Redesigning a minibinder for a bacterial esterase

The target is a putative esterase from Streptomycetaceae.

Target sequence: MGMVGHSGGGSTALQAMHDDPRIAAAVNMDGQLHFPGPDGRTGVHLTDVAEQGLDRPFLLLGTRADDSGPHQQQPGWDALWKHSTGWHADFTLDGSRHGSYTDAETLLPQLARQGAIAPGTLRNDIGDIRPDRAVLATRTYVAAFFDHWLRGHDTHLLDGPSARFPEMVHQP

Starting binder: SIKIEAESDKYKVEAELERDDPEFRETYEKLKKKAETDPEGQDALLLFLIDYVMENGGELRVEVKNGNTFELR

Predicted structure:
Amino acid sequence: MGMVGHSGGGSTALQAMHDDPRIAAAVNMDGQLHFPGPDGRTGVHLTDVAEQGLDRPFLLLGTRADDSGPHQQQPGWDALWKHSTGWHADFTLDGSRHGSYTDAETLLPQLARQGAIAPGTLRNDIGDIRPDRAVLATRTYVAAFFDHWLRGHDTHLLDGPSARFPEMVHQP
Amino acid sequence: SIKIEAESDKYKVEAELERDDPEFRETYEKLKKKAETDPEGQDALLLFLIDYVMENGGELRVEVKNGNTFELR
């Protein structure tokens, strides 16, 4: 059984895999694994899965926004990376924003074409990446991950950079 | 759950949210007021509601003035 989620759903997918051995592989799309204290205290607190790591495959997909970025730049992702013994990979979708991994990627361009939101507003939420490329790259990488770890079909797409998808920047 | 309705010269949006959150209400009221006089405020309000439903669950329906109706969930 595999899980995929975005933002809080992505963080939850990883935590669920930590807590339930029936979940064999998970994808986290731009979900943070760190937070400030619940009373607004400064400092960084890590989720349980980030502190303990995972012994099964996971895939991290991120953006270049200030509160995102590759595992080297996020405390929670960095801790998960260092503590995990299972297979794992990290890719940044270039030109994207947090919304690029959601149905907003297809909805917001339609709203903009009809004048409901300005083009600048569109870019702030889903970035500069073309919507069709963002959807295609995300679906291809998630499918390749699950094909490998749930179905035993390794295309090697996730081993490093790919000329087919320059938008997916590998983060070793 | 709570029900939200807002309208501008560009759209009418209706949302049903699964929880009542003081931080949501504060942000929503600020953006709604800004949207009354500012096209960028209208954009920010619509985007905030869409993002909130995608993050926290619920339903959202956007009717674009002289355009189509779009739904989430």
């Amino acid at each position: 059984m595999g899980m995929v989620g975005h933002s809080g759903g992505g963080s939850t997918a990883l935590q669920a895999m930590h807590d339930d051995p029936r979940i064999a592989a998970a994808v986290n799309m731009d979900g943070q694994l760190h937070f400030p204290g619940p009373d607004g205290r400064t400092g960084v607190h890590l989720t349980d899965v980030a502190e303990q790591g995972l012994d099964r495959p996971f895939l991290l997909l991120g953006t270049r926004a200030d509160d995102s970025g590759p595992h080297q730049q996020q405390p929670g992702w960095d801790a998960l990376w260092k503590h995990s013994t299972g297979w794992h990979a990290d890719f940044t979708l270039d030109g994207s924003r947090h919304g690029s991994y959601t149905d907003a990627e297809t909805l917001l361009p339609q709203l903009a074409r009809q004048g409901a939101i300005a083009p600048g507003t569109l870019r702030n939420d889903i970035g500069d990446i073309r919507p069709d490329r963002a959807v295609l790259a995300t679906r291809t990488y998630v499918a390749a991950f699950f094909d490998h770890w749930l179905r035993g079909h390794d295309t090697h797409l996730l081993d490093g950079p790919s000329a087919r998808f320059p938008e997916m920047v590998h983060q070793p | 759950s709570i029900k939200i309705e807002a309208e501008s010269d560009k759209y009418k949006v209706e949302a049903e949210l699964e929880r009542d959150d003081p931080e949501f209400r504060e942000t929503y009221e600020k953006l709604k007021k800004k949207a009354e006089t500012d096209p960028e405020g209208q954009d920010a309000l619509l985007l905030f509601l869409i993002d909130y439903v995608m993050e926290n669950g619920g339903e959202l329906r956007v009717e674009v003035k002289n355009g189509n109706t779009f739904e989430l969930r």

All structures and binding effects here are computed estimates, untested by experiment.

Problem: True or false: the binder mutations M54I+V64K+L72P strengthen binding over the incumbent, the best design so far.

Solution: False; predicted binding is far weaker, with no reliable pose. M54 on the binder's helix 2 touches target T102, D103 and A104, while V64 on strand 3 meets target Q114 and A116. Lysine adds charge there, and proline may disrupt strand 4, but the effects cannot be separated.

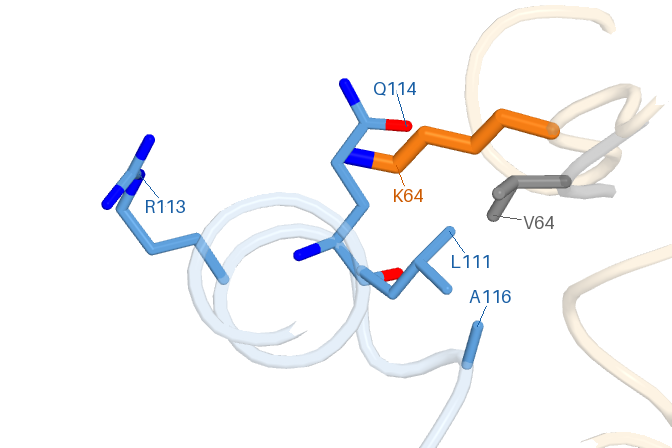
V64K overlaid on the earlier pose near target L111, Q114 and A116, with the old side chain gray, the new orange and the target blue. In every panel, a dashed line is a polar contact in that particular model; the text counts only contacts that most of the models share.

Problem: Would L47H+M54G make the binder better?

Solution: Probably not; it looks far worse, and docking becomes uncertain. L47 on helix 2 rests against target L108, T121 and D125. Histidine is more polar and glycine removes M54's side chain, plausibly eroding the helix's hydrophobic face.

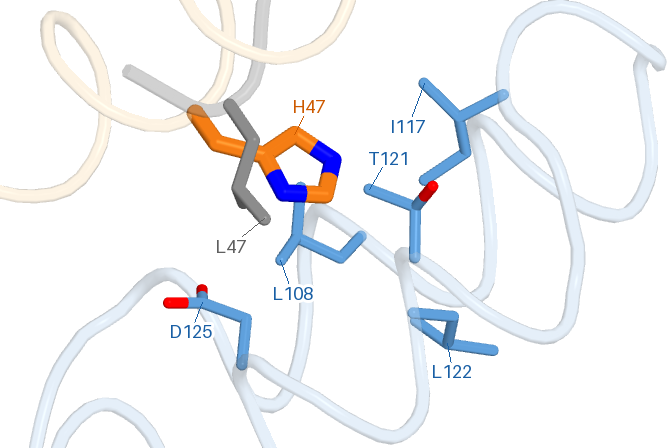
L47H near target L108, T121 and D125.

Problem: Does K10Y+L47F+E55H help or harm binding?

Solution: It harms predicted binding badly, leaving no dependable pose. In the incumbent, loop residue K10 touches target A116, and E55 on helix 2 hydrogen-bonds to target S7. Three new rings may be hard to accommodate.

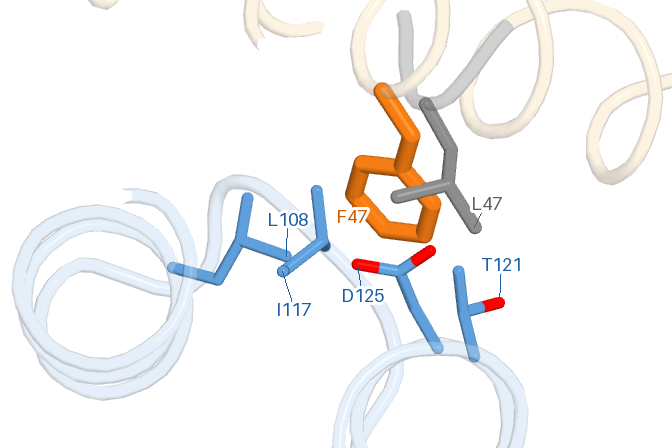
L47F near target L108, I117 and T121.

Problem: Should D43S+F70Y be avoided?

Solution: No, it boosts predicted binding and becomes the incumbent. On helix 2, S43 keeps aspartate's hydrogen bond to the target's A118 backbone but lets go of T121. Binder L46 and L47 now reach target I117, so the smaller residue may let the helix settle differently. On strand 4, Y70 retains phenylalanine's contacts with target L107, Q110, L111 and Q114, adding a hydrogen bond to Q114. Either mutation could be responsible.

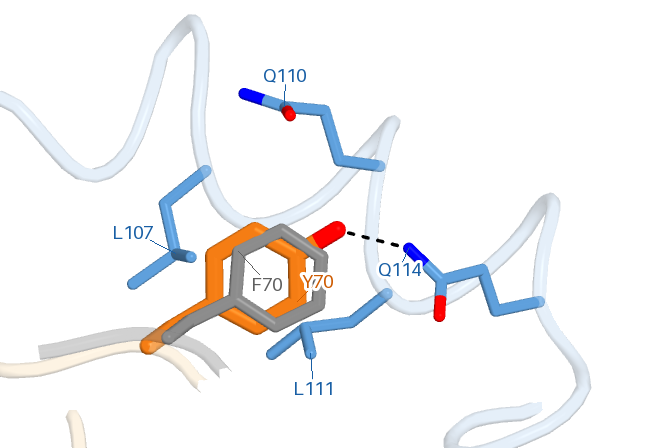
F70Y near target L107, Q110, L111 and Q114.

Problem: Would S43L+V64H+G67Q bind any differently from the incumbent?

Solution: Yes, far more weakly by prediction, with no settled pose. Leucine lacks the hydroxyl serine offers near target A118. The other mutations enlarge strand residues beside target A116 and Q114, so crowding is possible.

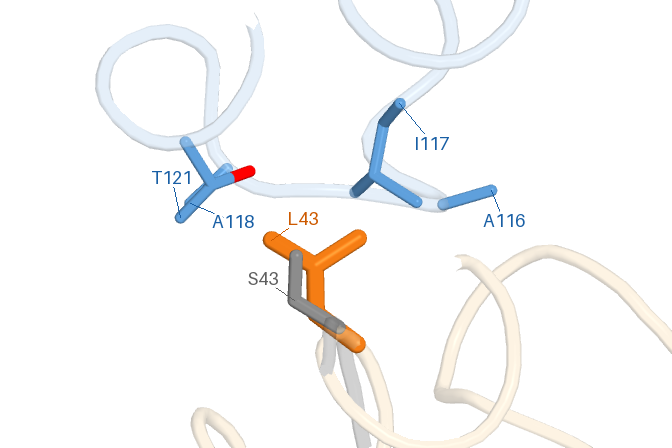
S43L overlaid on the earlier pose near target I117, A118 and T121.

Problem: True or false: E55R+V62T+V64I strengthens binding.

Solution: False; modeled binding falls sharply and the pose is unreliable. Arginine reverses the charge of E55, which hydrogen-bonds to target S7 and H98 in the incumbent. That seems the harshest change, though strand 3 also changes beside target L111 and A116.

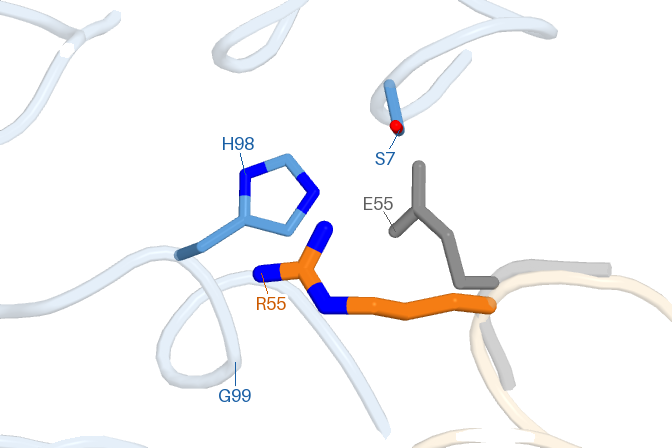
E55R overlaid on the earlier pose near target S7, H98 and G99.

Problem: Would L46A+L47I+D51N make the binder better?

Solution: Probably not; it looks much worse and finds no convincing placement. Asparagine removes a negative charge near target D125, but the other helix 2 mutations shorten or reshape the leucines covering target I117 and L108. Lost packing may outweigh any electrostatic relief.

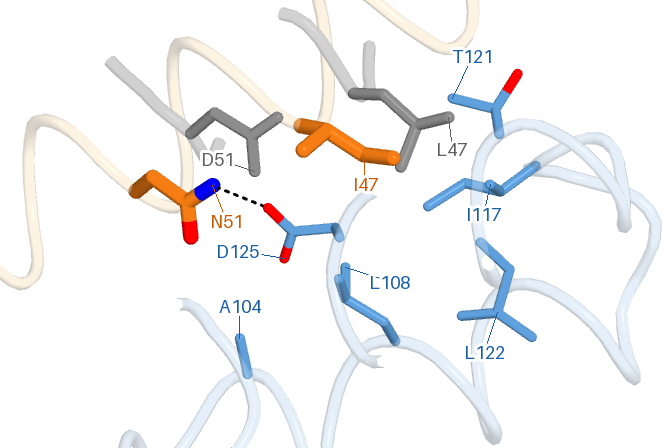
L47I+D51N near target L108, I117 and D125.

Problem: Does D51M+Y70F help or harm binding?

Solution: It helps, by prediction, and is carried forward. Methionine replaces a likely repulsion from target D125 with packing against A104 and D125. F70 loses the hydroxyl's bond to target Q114, while binder N68 gains one. Since position 70 merely reverts, M51 is the tempting explanation, though it is not tested alone.

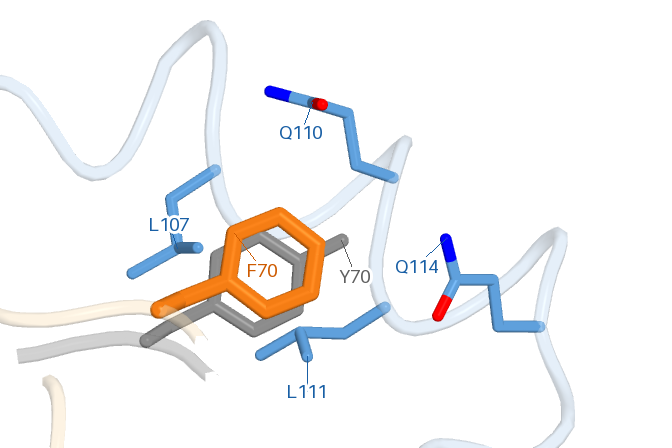
Y70F near target L107, Q110, L111 and Q114.

Problem: Should S43E+V64M be avoided?

Solution: Yes, predicted binding drops steeply. E43 keeps the bond to target A118, and M64 sits closer against target Q114 and A116. However, binder N68 loses its backbone hydrogen bond to Q114 as N66 gains a bond there, and L46 and V62 lose contacts. The longer side chains may shift the binder.

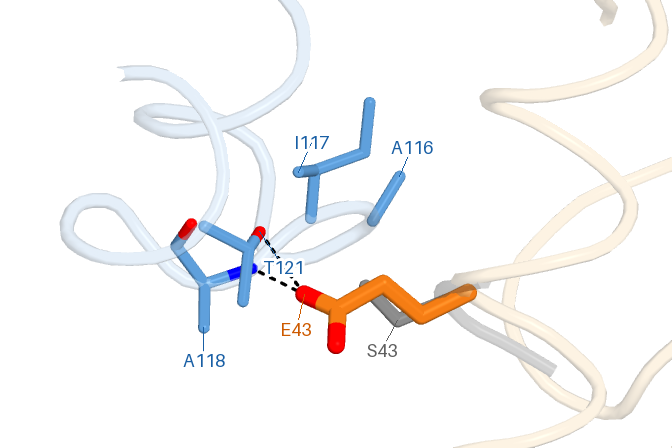
S43E near target I117, A118 and T121.

Problem: Would Y11S+M51Q bind any differently from the incumbent?

Solution: Yes, far more weakly in the model. On strand 2, serine only grazes target A116, which tyrosine covered. Q51 hydrogen-bonds to target D125 but leaves A104. The new polar contact apparently cannot repay the lost nonpolar ones.

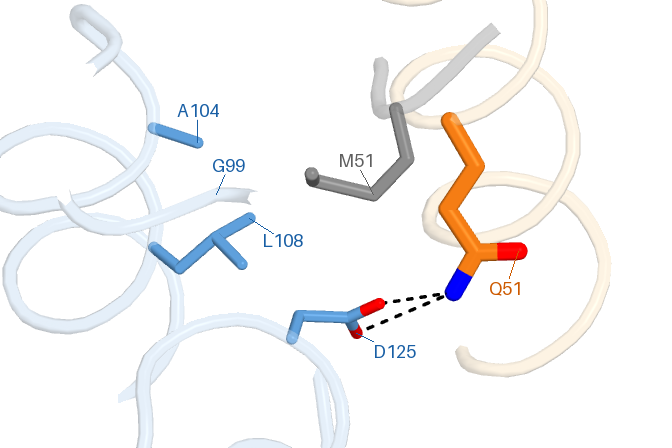
M51Q near target A104, L108 and D125.

Problem: True or false: A44K+M54L+N68D strengthens binding.

Solution: True, predicted binding improves, and this becomes the incumbent. K44 on helix 2 has no lasting target contact, L54 keeps target A104 but drops D103, and D68 on strand 4 preserves the hydrogen bonds to target Q114. Binder L47 gains target T121, while V62 loses L111. These small shifts do not clearly explain the gain.

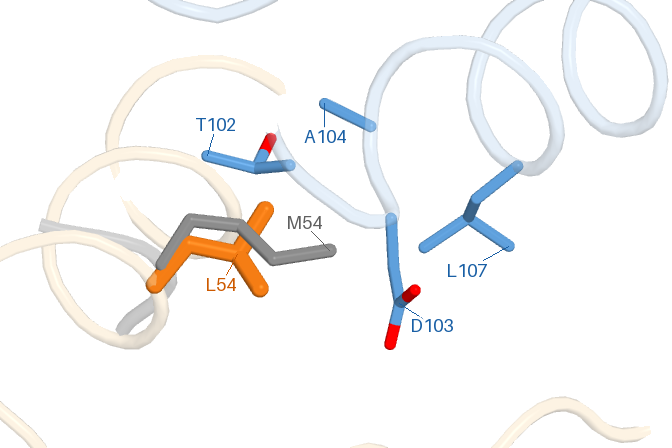
M54L near target T102, D103 and A104.

Problem: Would L54K+F70Y make the binder better?

Solution: Probably not; it looks far worse. K54 forms a salt bridge with target D103, and Y70 again bonds to target Q114. But binder M51 slides from target A104 and D125 toward G99 and T102, and E55 loses target S7. Tyrosine featured in an earlier improvement, so suspicion leans toward lysine displacing the helix.

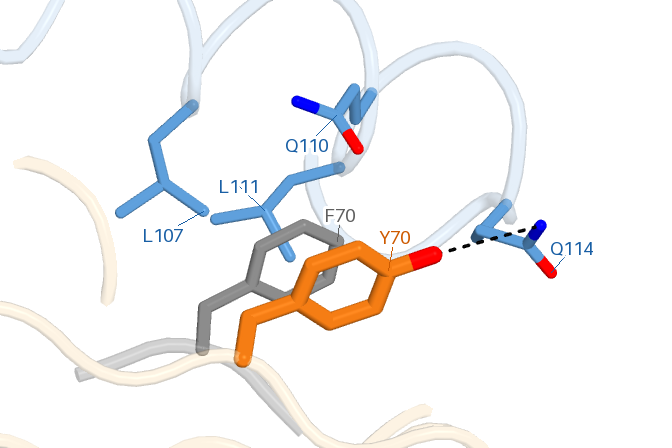
F70Y near target L107, Q110, L111 and Q114.

Problem: Does L54F+E55D help or harm binding?

Solution: It harms predicted binding. Phenylalanine spreads beyond target A104 to T102, D103 and L107, while the shorter D55 holds target H98 but misses S7. Lost reach or excess bulk could each be the cost.

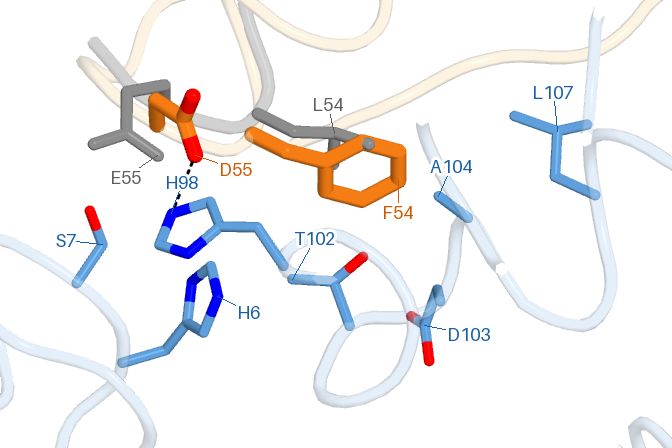
L54F+E55D near target S7, H98, D103 and A104.

Problem: Should M51Y+E55D+G67Y be avoided?

Solution: Yes, expected binding plunges, and no trustworthy pose emerges. Bulky rings replace flexible M51, beside target A104 and D125, and tiny G67, beside target Q114. They may not fit, and shortening E55 could compound the problem.

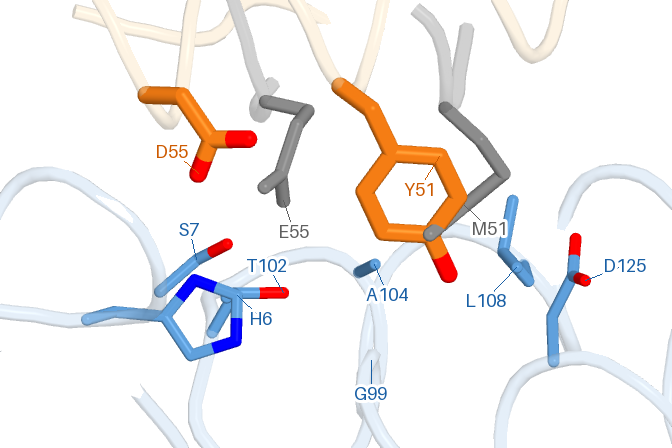
M51Y+E55D near target S7, A104 and D125.

Problem: Would M51K+F70L bind any differently from the incumbent?

Solution: Yes, it is predicted to bind much more weakly. K51 makes a salt bridge with target D125 but abandons A104, and L70 no longer reaches target Q114. Binder L46 and L47 also lose contacts. Charge pairing seems insufficient to offset the thinner packing.

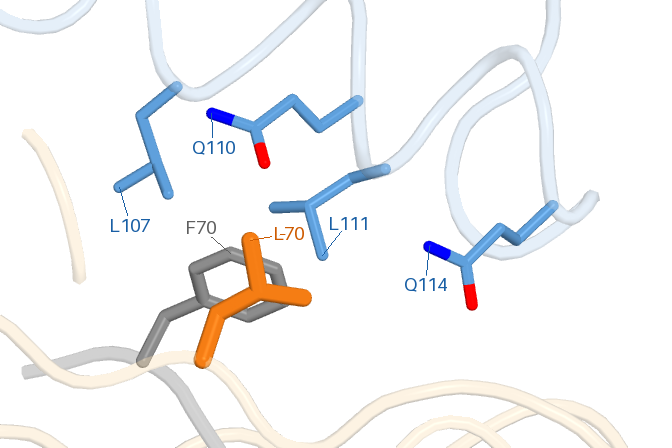
F70L near target L107, Q110, L111 and Q114.

Problem: True or false: L46I+E55Y+F70L strengthens binding.

Solution: False; computed binding is far weaker. Y55 trades the bonds to target S7 and H98 for packing against H6 and H98 and a bond to G99's backbone. I46 loses target A116, and L70 loses target Q110 and Q114, again suggesting that leucine underfills the aromatic site.

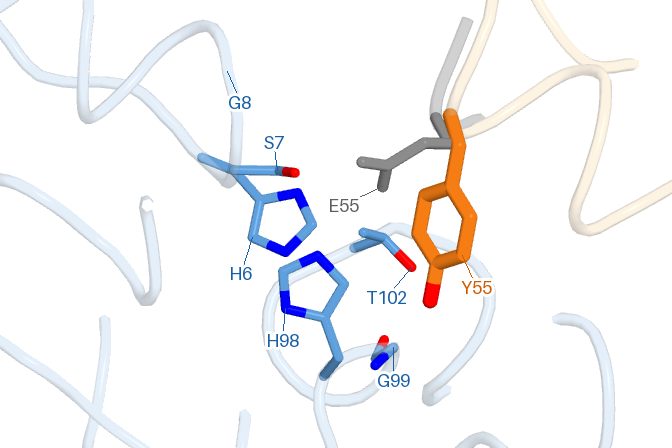
E55Y near target H6, S7, H98 and G99.

Problem: Would L46W+L47I make the binder better?

Solution: Probably not; it looks much worse. W46 keeps target I117, but both it and binder V64 lose A116. I47 leaves target L108 and touches I117, T121 and D125. The large tryptophan may push the binder off its seat.

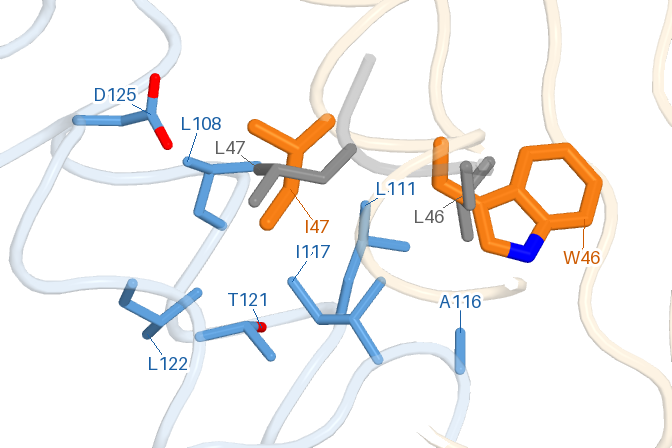
L46W+L47I near target L108, A116, I117 and T121.

Problem: Does L47I+E55Q help or harm binding?

Solution: Neither, really; predicted binding is about the same, and the incumbent stays. I47 keeps target L108 and T121 and adds I117 and D125, while Q55 gives up glutamate's hydrogen bonds and only brushes target H98. The effects may cancel or both be small. Isoleucine's tolerance here points toward its partner mutations in the earlier losses.

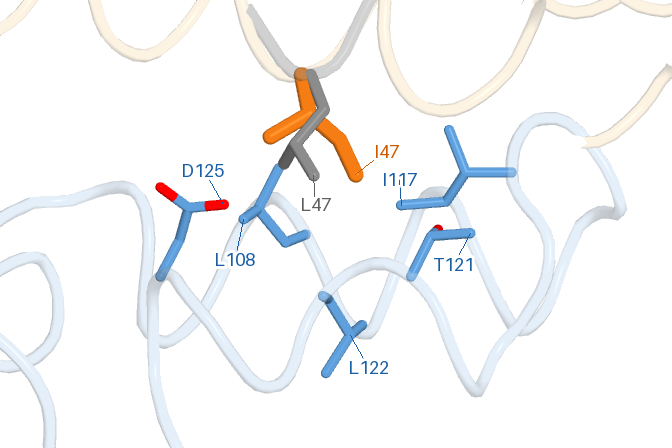
L47I near target L108, I117, T121 and D125.

The best design carries D43S+A44K+D51M+M54L+N68D. It has a confidently modeled interface and is predicted to bind far better than the start.

Final binder: SIKIEAESDKYKVEAELERDDPEFRETYEKLKKKAETDPEGQSKLLLFLIMYVLENGGELRVEVKNGDTFELR

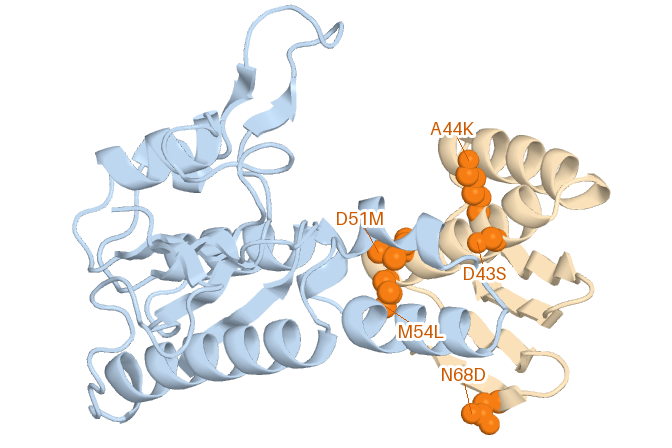
The final complex, with the target pale blue, the binder pale orange and the side chains that differ from the start as orange spheres.

The predictions favor a helix 2 face of medium-sized hydrophobic side chains: binder L46 against target A116 and I117, leucine or perhaps isoleucine at 47 against L108 and T121, I50 against L107 and L108, and M51 and L54 against A104. Small, polar S43 bonds to the target's A118 backbone. E55 reaches target S7 and H98, although those bonds may be dispensable.

On the strands, the models favor an aromatic ring at binder position 70 over target L107, Q110, L111 and Q114, compact V64 beside A116, and hydrogen bonds from position 68 to Q114.

They disfavor variants with large rings at binder positions 46, 47, 51 or 54, larger residues at 64 or 67, leucine at 70, or lysine at 51 or 54, even when it forms a salt bridge. Every trial combines mutations, so these preferences are inferences from patterns across the designs.